# Side-chain changes at the interface of a nanobody and a DUF309 protein

A tryptophan on a helix marks the binding site on the target, a DUF309 domain-containing protein from Poribacteria bacterium. Phenylalanines join it in an aromatic patch, and loops rich in acidic and aliphatic residues make up much of the remaining site. The binder is a 117-residue nanobody (VHH). All structures and binding effects described here are computed, not measured.

Target sequence: MVVSGVDNKNGAITQPVPFDPEIRRYFPNRDFPSYRYVPRLTPHPVKDPDGHSYRTTSEDIVSSVYNASDWSENADYLYGVDLFNFAYWWEAHEAWEGDWASATGTQKLFLQGMIQISASLIKWNVKQFRGMRSLSTSGREKLQKVSIESESFMGIDISQFTKRLDSFFSLPHEDNVTISDVLDISAEPLIFLL

Starting binder sequence: QLQLVESGGGLVQAGGSLRLSCTASGSTILMGWFRQGPGKEREFVAVIWIRNGITYYVDSVKGRFTISRDNAKNTLYLQMNSLKSEDTAVYYCRALRNRRGQRYQYWGKGTRVTVSS

Predicted starting complex, target first:
Amino acid sequence: MVVSGVDNKNGAITQPVPFDPEIRRYFPNRDFPSYRYVPRLTPHPVKDPDGHSYRTTSEDIVSSVYNASDWSENADYLYGVDLFNFAYWWEAHEAWEGDWASATGTQKLFLQGMIQISASLIKWNVKQFRGMRSLSTSGREKLQKVSIESESFMGIDISQFTKRLDSFFSLPHEDNVTISDVLDISAEPLIFLL
Amino acid sequence: QLQLVESGGGLVQAGGSLRLSCTASGSTILMGWFRQGPGKEREFVAVIWIRNGITYYVDSVKGRFTISRDNAKNTLYLQMNSLKSEDTAVYYCRALRNRRGQRYQYWGKGTRVTVSS
């Protein structure tokens, strides 16, 4: 199916493209979905019968609960990182939700922040900049709190990652905002695991 | 390696218009324009994300300059309207490409714009 953009005053909505299409994968054993979900342009992955994750059988799936220290063994976490880096932002959000629901403490805060950042990129792609700003601000605040407790968390250098997010999300979109120096405005939100 | 070739610079009177072009020899993810005025540091003017068309402008050019691209031709444009003497600068095309976790940035050689009063 050819996905065409929806015209609005900020331009057509298009399928996202990875910021780095040659970036390594951390869980290459699992194929990507057949398409990236884009609201109003693609079938909903779960609710639509044509969706890439429309389920007809939901029995017998047992999830392991992982401590934050066991992140390198956590397939759903690693797959979520690959999804995020390859611009499957809705799917990354979904891949992390199971771990988030069962997590506590700093791990729950971290996953909530990551989920909000992924959701903010969905908003960025569809040019819903107020929603993007709200989600990215909330997600970055959570990750900043994690960084106070630890320099790295679940394989991510949090300080470095939040600097990339700050650079990317600080650009003005609709409001009167002063830009003091934009020579490094292209710090893309990509995840690099240790 | 990526080559960027600018064109369209020249002499124009204040209030006039000029269109700059930059052709890239290959695909990019972000392209933009920077400028360096006499005795000044190089400064950001405008950038565009190539795939979704999201743009950013420095405040001093908003409403006067329009950045756009033609993806079929790998060509970036800067339409400059209502030009002021303060817009006098060498305008540089810039492009970004990411490969295997490495970020590569490229600059054109620049095209001169002179706005006379």

Numbering is sequential along each chain and follows no antibody scheme. At the start, binder W49, N52 and I54 gather around the tryptophan, target W124, while the binder loop from N98 to R103 meets target D20, E22 and E188. Each design makes one change to the working design, the best binder so far, and is compared with it.

## Design 1: G101->A

Adding G101->A to the binder should make predicted binding far weaker. The backbone of binder G101 hydrogen-bonds to target D20, and with alanine the binder has no reliable placement. The loop may need the compactness or backbone freedom of glycine.

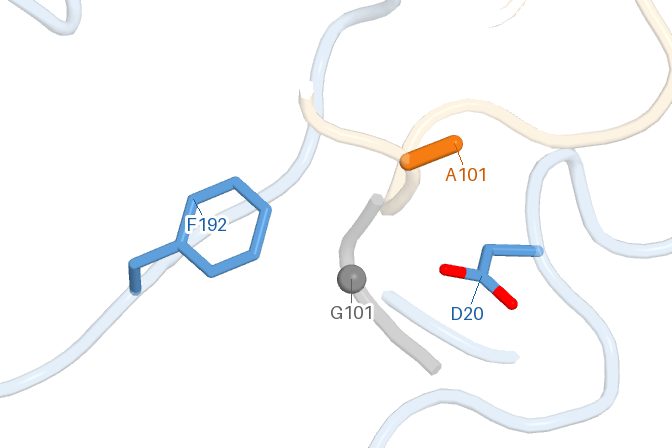
G101->A laid onto the earlier pose near target D20 and F192, with the old side chain gray, the new one orange and target residues blue. Here and below, any dashes link polar atoms that lie close in one sampled model; some don't hold up in repeat predictions, and the text doesn't count them.

## Design 2: R103->H

Variant R103->H is predicted to be strongly affinity-lowering. Binder R103 forms a salt bridge with target E188 and hydrogen-bonds to target S186. Histidine is shorter, stiffer and mostly neutral, but the modelled complex is too uncertain to show which difference matters.

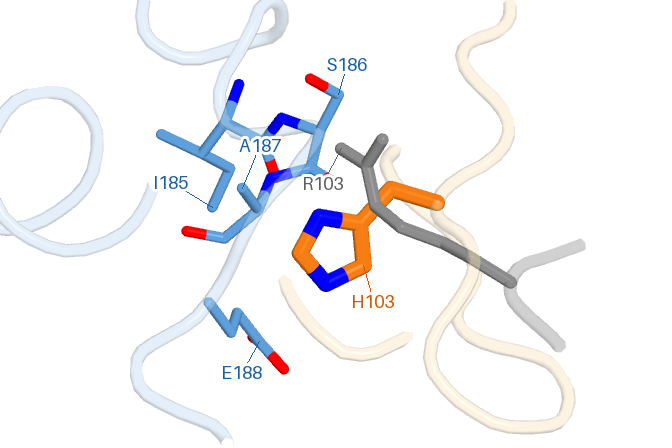
R103->H beside target I185, S186, A187 and E188.

## Design 3: G101->E

In comparison to the working design, the binder carrying G101->E shows a large loss of predicted affinity. No dependable pose remains in which to assess the backbone bond to target D20. Glutamate could repel that aspartate, but neutral alanine also fares badly, so the loss of glycine is the simpler explanation.

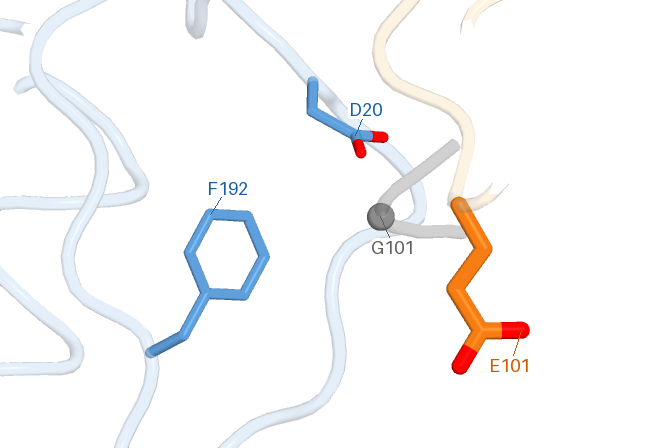
G101->E laid onto the earlier pose, with target D20 and F192.

## Design 4: R51->I

In the computed ranking, R51->I appears to boost binding greatly. Binder R51 lies against target V17 and bonds through its backbone to target T14. Isoleucine keeps V17 and adds target W89 and W124, although the T14 bond and the backbone bond from binder N52 to target K127 disappear. A branched hydrocarbon probably suits this nonpolar patch better than a long, charged side chain. The change is carried forward.

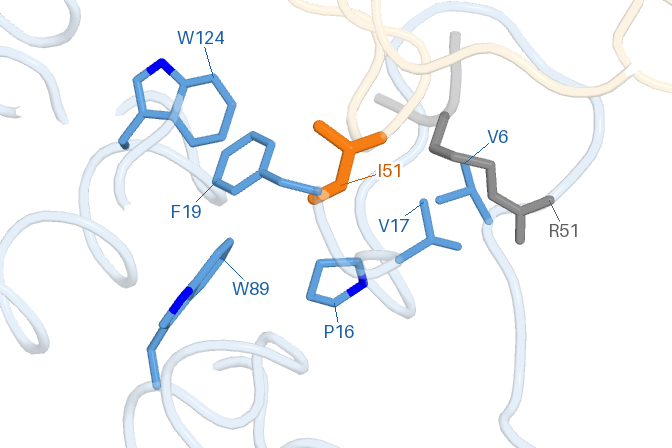
R51->I among target V17, F19, W89 and W124.

## Design 5: N52->L

With N52->L, binding is expected to decrease sharply relative to the working design. Binder N52 now rests on target W124 and hydrogen-bonds to target N125, whereas the leucine variant cannot be placed with confidence. Leucine is similar in size, which points to the missing polar amide as the cause.

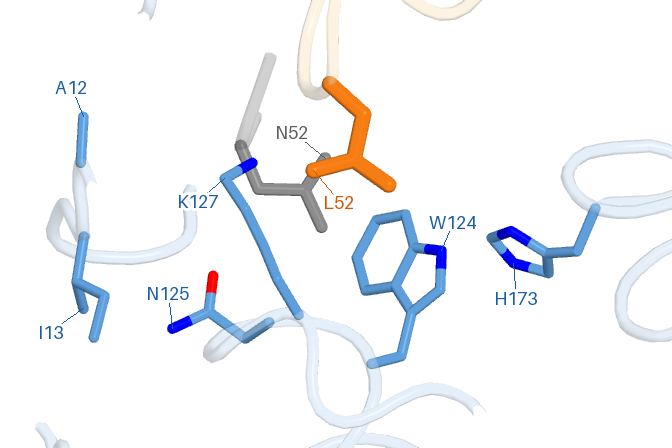
N52->L near target W124, N125 and K127.

## Design 6: N52->Y

Introducing N52->Y should make modelled binding weaker. Tyrosine touches target W124 and F168 but gives up the hydrogen bond to target N125. The binder shifts, parting its I51 from target W89 and its I54 from target K127 and F129. The added aromatic contact apparently does not repay these losses.

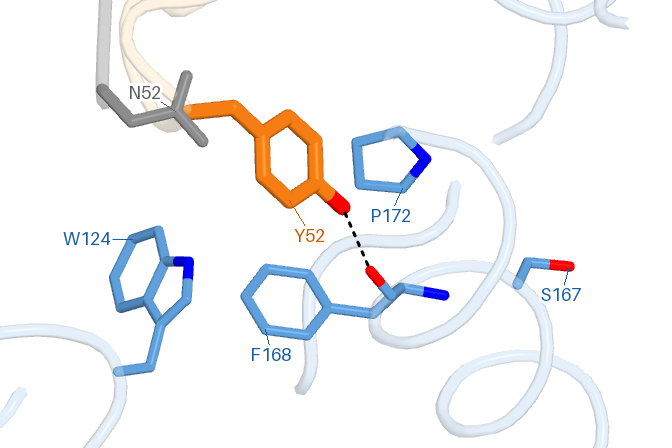
N52->Y with target W124, F168 and P172, the old binder laid onto the new pose.

## Design 7: N52->M

Variant N52->M is computed to be affinity-lowering. Methionine stays against target W124 without bonding to target N125. As the pose moves, binder W49 loses target W124 and E188, and binder I51 loses target W89. Even a flexible nonpolar chain seems a poor substitute for the amide, and N52 stays.

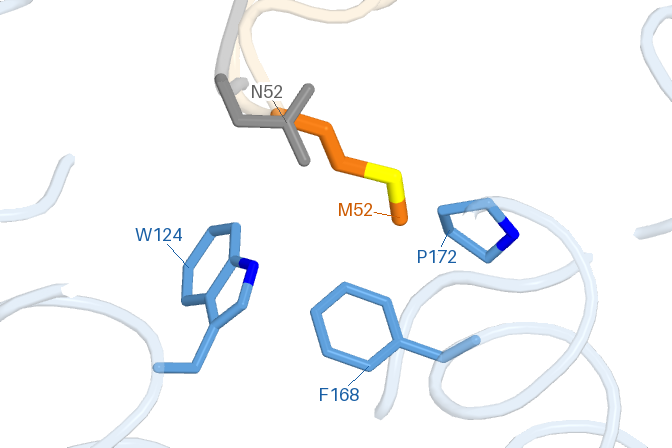
N52->M with target W124, F168 and P172, the old binder laid onto the new pose.

## Design 8: R100->A

Compared with the working design, the binder carrying R100->A shows a gain in predicted affinity. Alanine gives up the salt bridge to target E22, yet still touches that residue and keeps the backbone bond to target D20. Binder N52 also settles against target N125. The salt bridge may be worth less than the cost of immobilizing and desolvating arginine. A100 joins I51 in the working design.

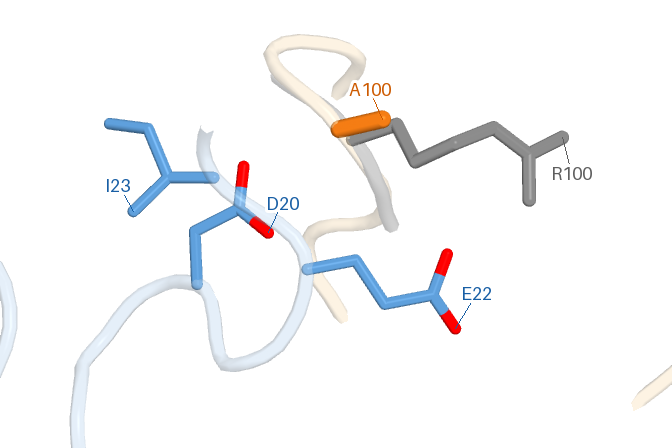
R100->A beside target D20, E22 and I23.

## Design 9: W49->L

According to the prediction, W49->L appears to compromise binding severely. Binder W49 spans target F19, W124, F168 and E188, while leucine reaches only target I185. The binder moves, and its Y56 leaves target P172 and I179. The broad indole ring probably fills a space that leucine cannot.

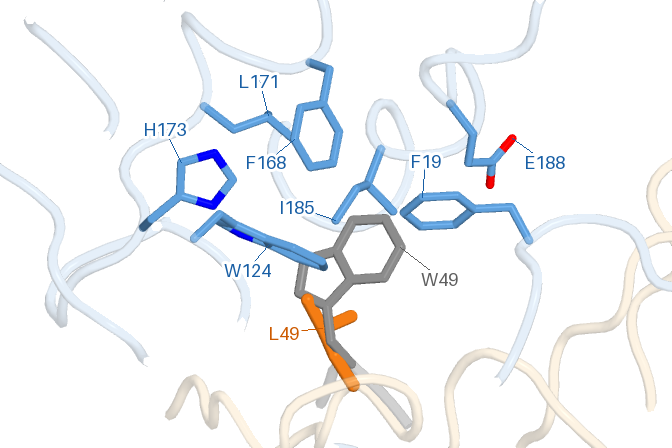
W49->L among target F19, W124, F168, I185 and E188.

## Design 10: R103->H

With R103->H in the binder that now carries R51->I + R100->A, binding is expected to decrease. Arginine bonds to the backbone of target L183 and S186 and pairs with target E188. Histidine instead hydrogen-bonds to E188 and the backbone of target I185. The pose shifts, giving binder L30 a contact with target V182 but separating binder I54 from target F129 and binder Y56 from target P172. Accommodating the ring may disturb the wider fit.

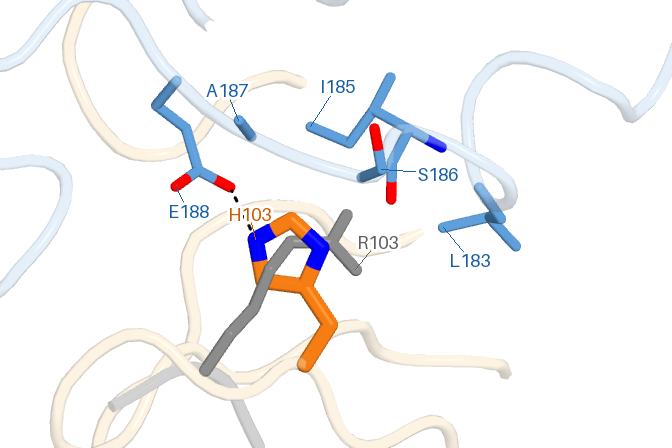
R103->H with target L183, I185, S186 and E188.

## Design 11: R103->N

Adding R103->N to the binder should make predicted binding tighter. Asparagine replaces the salt bridge with a hydrogen bond to target E188 and bonds to the backbone of target I185. Binder W49, I54 and K62 gain target L171, D175 and V177, respectively, while binder W49 and N98 lose target F19.

Histidine finds the same hydrogen-bond partners, so the advantage may lie in a smaller group that reaches them without displacing the binder. Positive charge seems unnecessary here. N103 enters the working design.

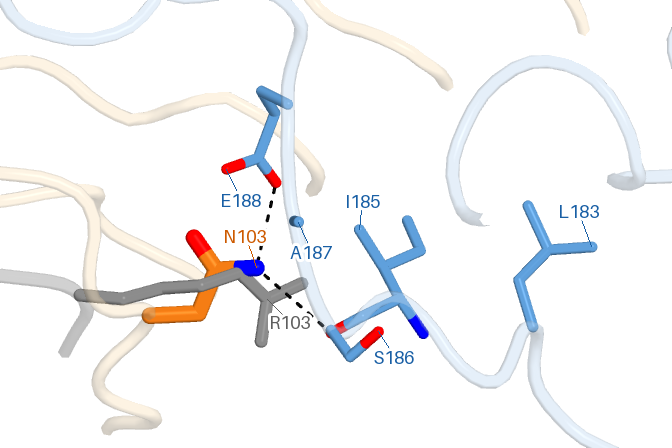
R103->N with target L183, I185, S186 and E188.

## Design 12: I54->L

Variant I54->L is predicted to be affinity-lowering. Binder I54 contacts target W124, K127, F129 and D175, whereas leucine retains only F129 and adds target H173. Binder N52 gains a backbone bond to target K127, but binder T55 loses its bonds to target D175. Because the two side chains are isomers, the position of the branch probably governs the fit.

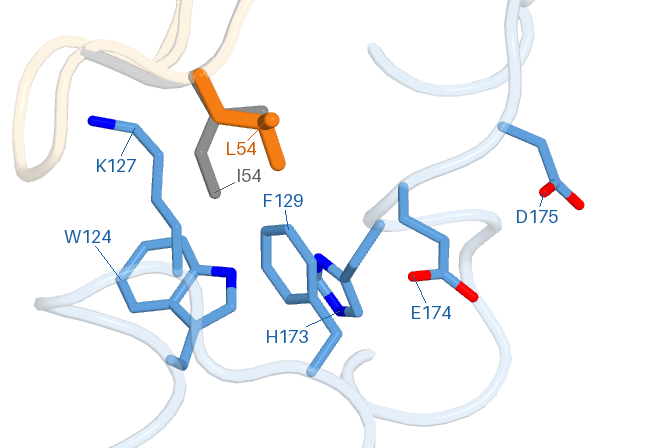
I54->L among target W124, K127, F129, H173 and D175.

## Design 13: R97->Y

Relative to the working design, the binder carrying R97->Y shows a large loss of computed affinity. Neither side chain makes a lasting contact with the target. Elsewhere, binder F44, I54 and K62 lose target V182, D175 and T178, respectively, while binder W49 regains target F19. These scattered differences do not readily explain so large an effect.

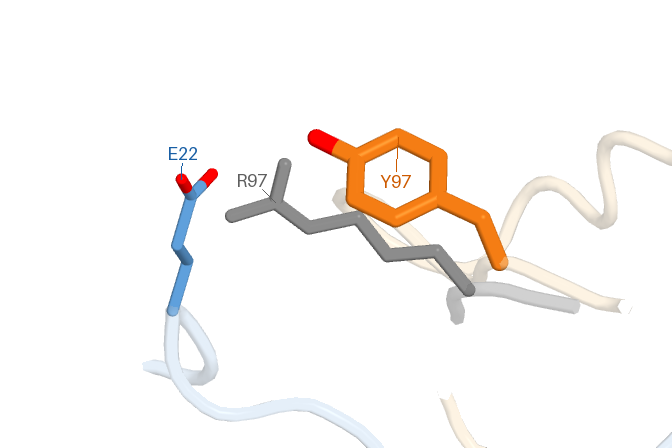
R97->Y shown with target E22.

## Design 14: N52->L

Modelled in the current working design, N52->L appears to compromise binding severely. Binder N52 here hydrogen-bonds to the backbone of target W124 and lies against both W124 and N125. Leucine again yields no trustworthy pose, supporting the inference that this position needs its polar amide.

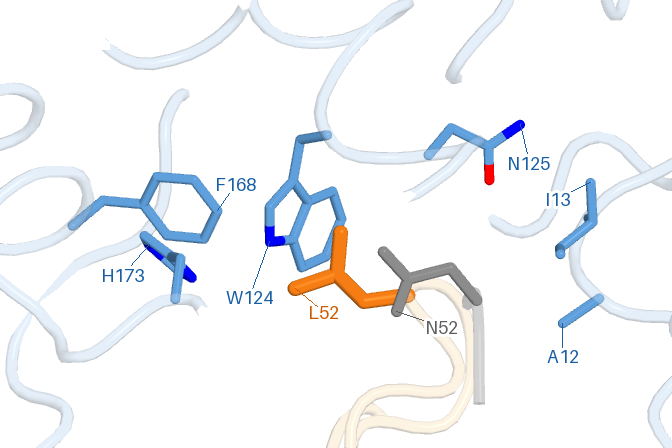
N52->L laid onto the earlier pose, with target W124, N125 and F168.

## Design 15: T55->I

Once T55->I is introduced, binding is expected to decrease relative to the working design. Binder T55 hydrogen-bonds to target D175 and N176 through both its backbone and its hydroxyl. Isoleucine preserves only the backbone bonds, and binder F44 and V47 lose target V182 and L183, respectively. Both side chains branch at the same carbon, so the missing hydroxyl is a likely cause.

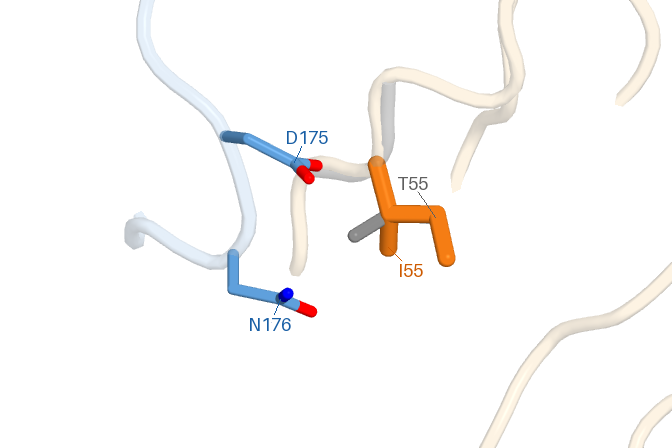
T55->I beside target D175 and N176.

## Design 16: G53->D

Adding G53->D should make modelled binding far weaker. Binder G53 only grazes target K127 and D175, and aspartate finds no stable partner. The binder shifts, and its N52 trades the bond to the backbone of target W124 for one to target N125. Added bulk or charge may distort this loop, though the design does not separate the two.

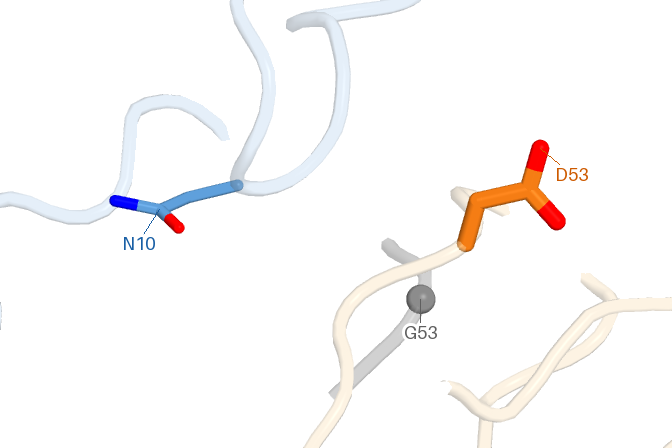
G53->D shown with target N10.

## Design 17: W49->L

Variant W49->L is computed to be strongly affinity-lowering in the current working design. Binder W49 now sits against target W124, F168, L171 and I185, and leucine leaves the complex without a well-defined arrangement. The repeated result suggests that hydrophobicity is insufficient without the ring's size and shape.

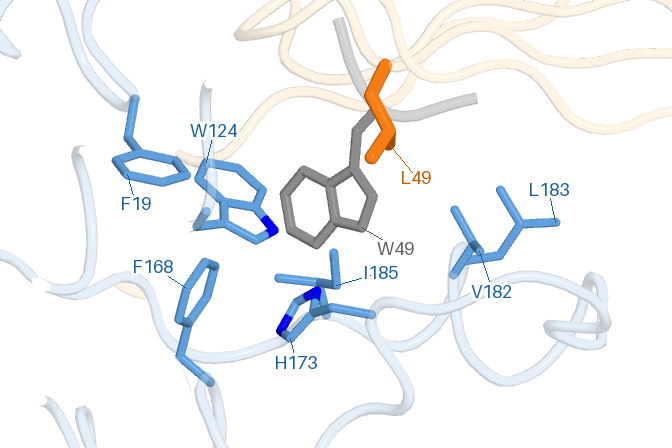
W49->L among target F19, W124, F168 and I185.

## Design 18: N98->R

In comparison to the working design, the binder carrying N98->R shows a large loss of predicted affinity. Binder N98 touches target D20 and hydrogen-bonds to target E188. Arginine forms salt bridges with both but brings its charge close to target R164. The pose shifts, pulling binder L30 from target I185 and binder F34 and F44 from target V182. Repulsion and extra length plausibly outweigh the new ion pairs.

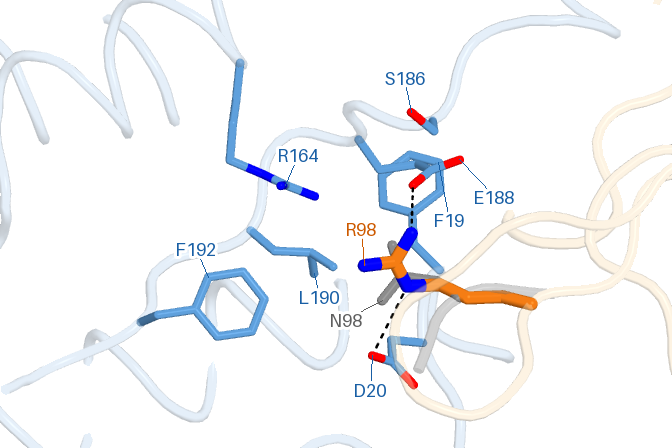
N98->R among target D20, R164 and E188.

## R51->I + R100->A + R103->N

Design 11, carrying R51->I + R100->A + R103->N, is the best overall. It is predicted to bind far better than the start, and its interface is modelled with confidence.

Final binder sequence: QLQLVESGGGLVQAGGSLRLSCTASGSTILMGWFRQGPGKEREFVAVIWIINGITYYVDSVKGRFTISRDNAKNTLYLQMNSLKSEDTAVYYCRALRNRAGQNYQYWGKGTRVTVSS

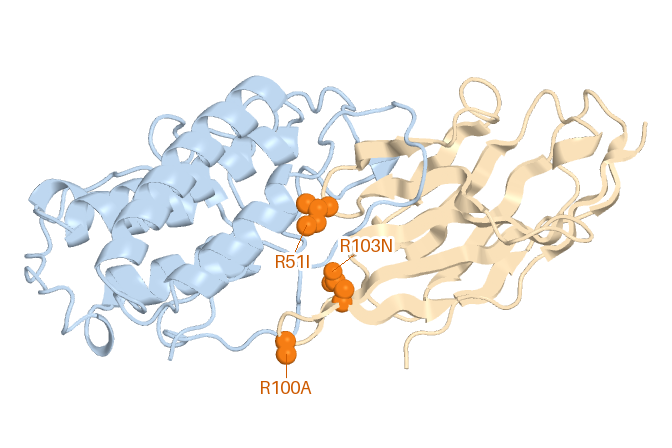
The final complex, with the target pale blue, the binder pale orange and the side chains from R51->I + R100->A + R103->N as orange spheres.

## What the predictions favor

Around target W124, the predictions favor closely fitted nonpolar side chains: tryptophan at binder position 49 and isoleucine at 51 and 54. Small polar residues complement them, with binder N52 bonding to the backbone of target W124 and binder T55 to target D175 and N176. Binder F44, Y56 and Y57 extend the interface along the target loop from P172 to L183, although no design varies them.

Near target D20, E22 and E188, compact neutral residues are favored despite the negative charge: asparagine at binder positions 98 and 103, alanine at 100 and glycine at 101. Binder G53 and R97 are also best retained, though they make little direct contact.

The predictions argue against leucine at binder positions 49 and 54, hydrophobic replacements at 52 and 55, and arginine at 51. At 98, 100 and 103, arginine forms a salt bridge yet ranks below a smaller neutral residue, so fit appears to matter more at this site than matching its charge.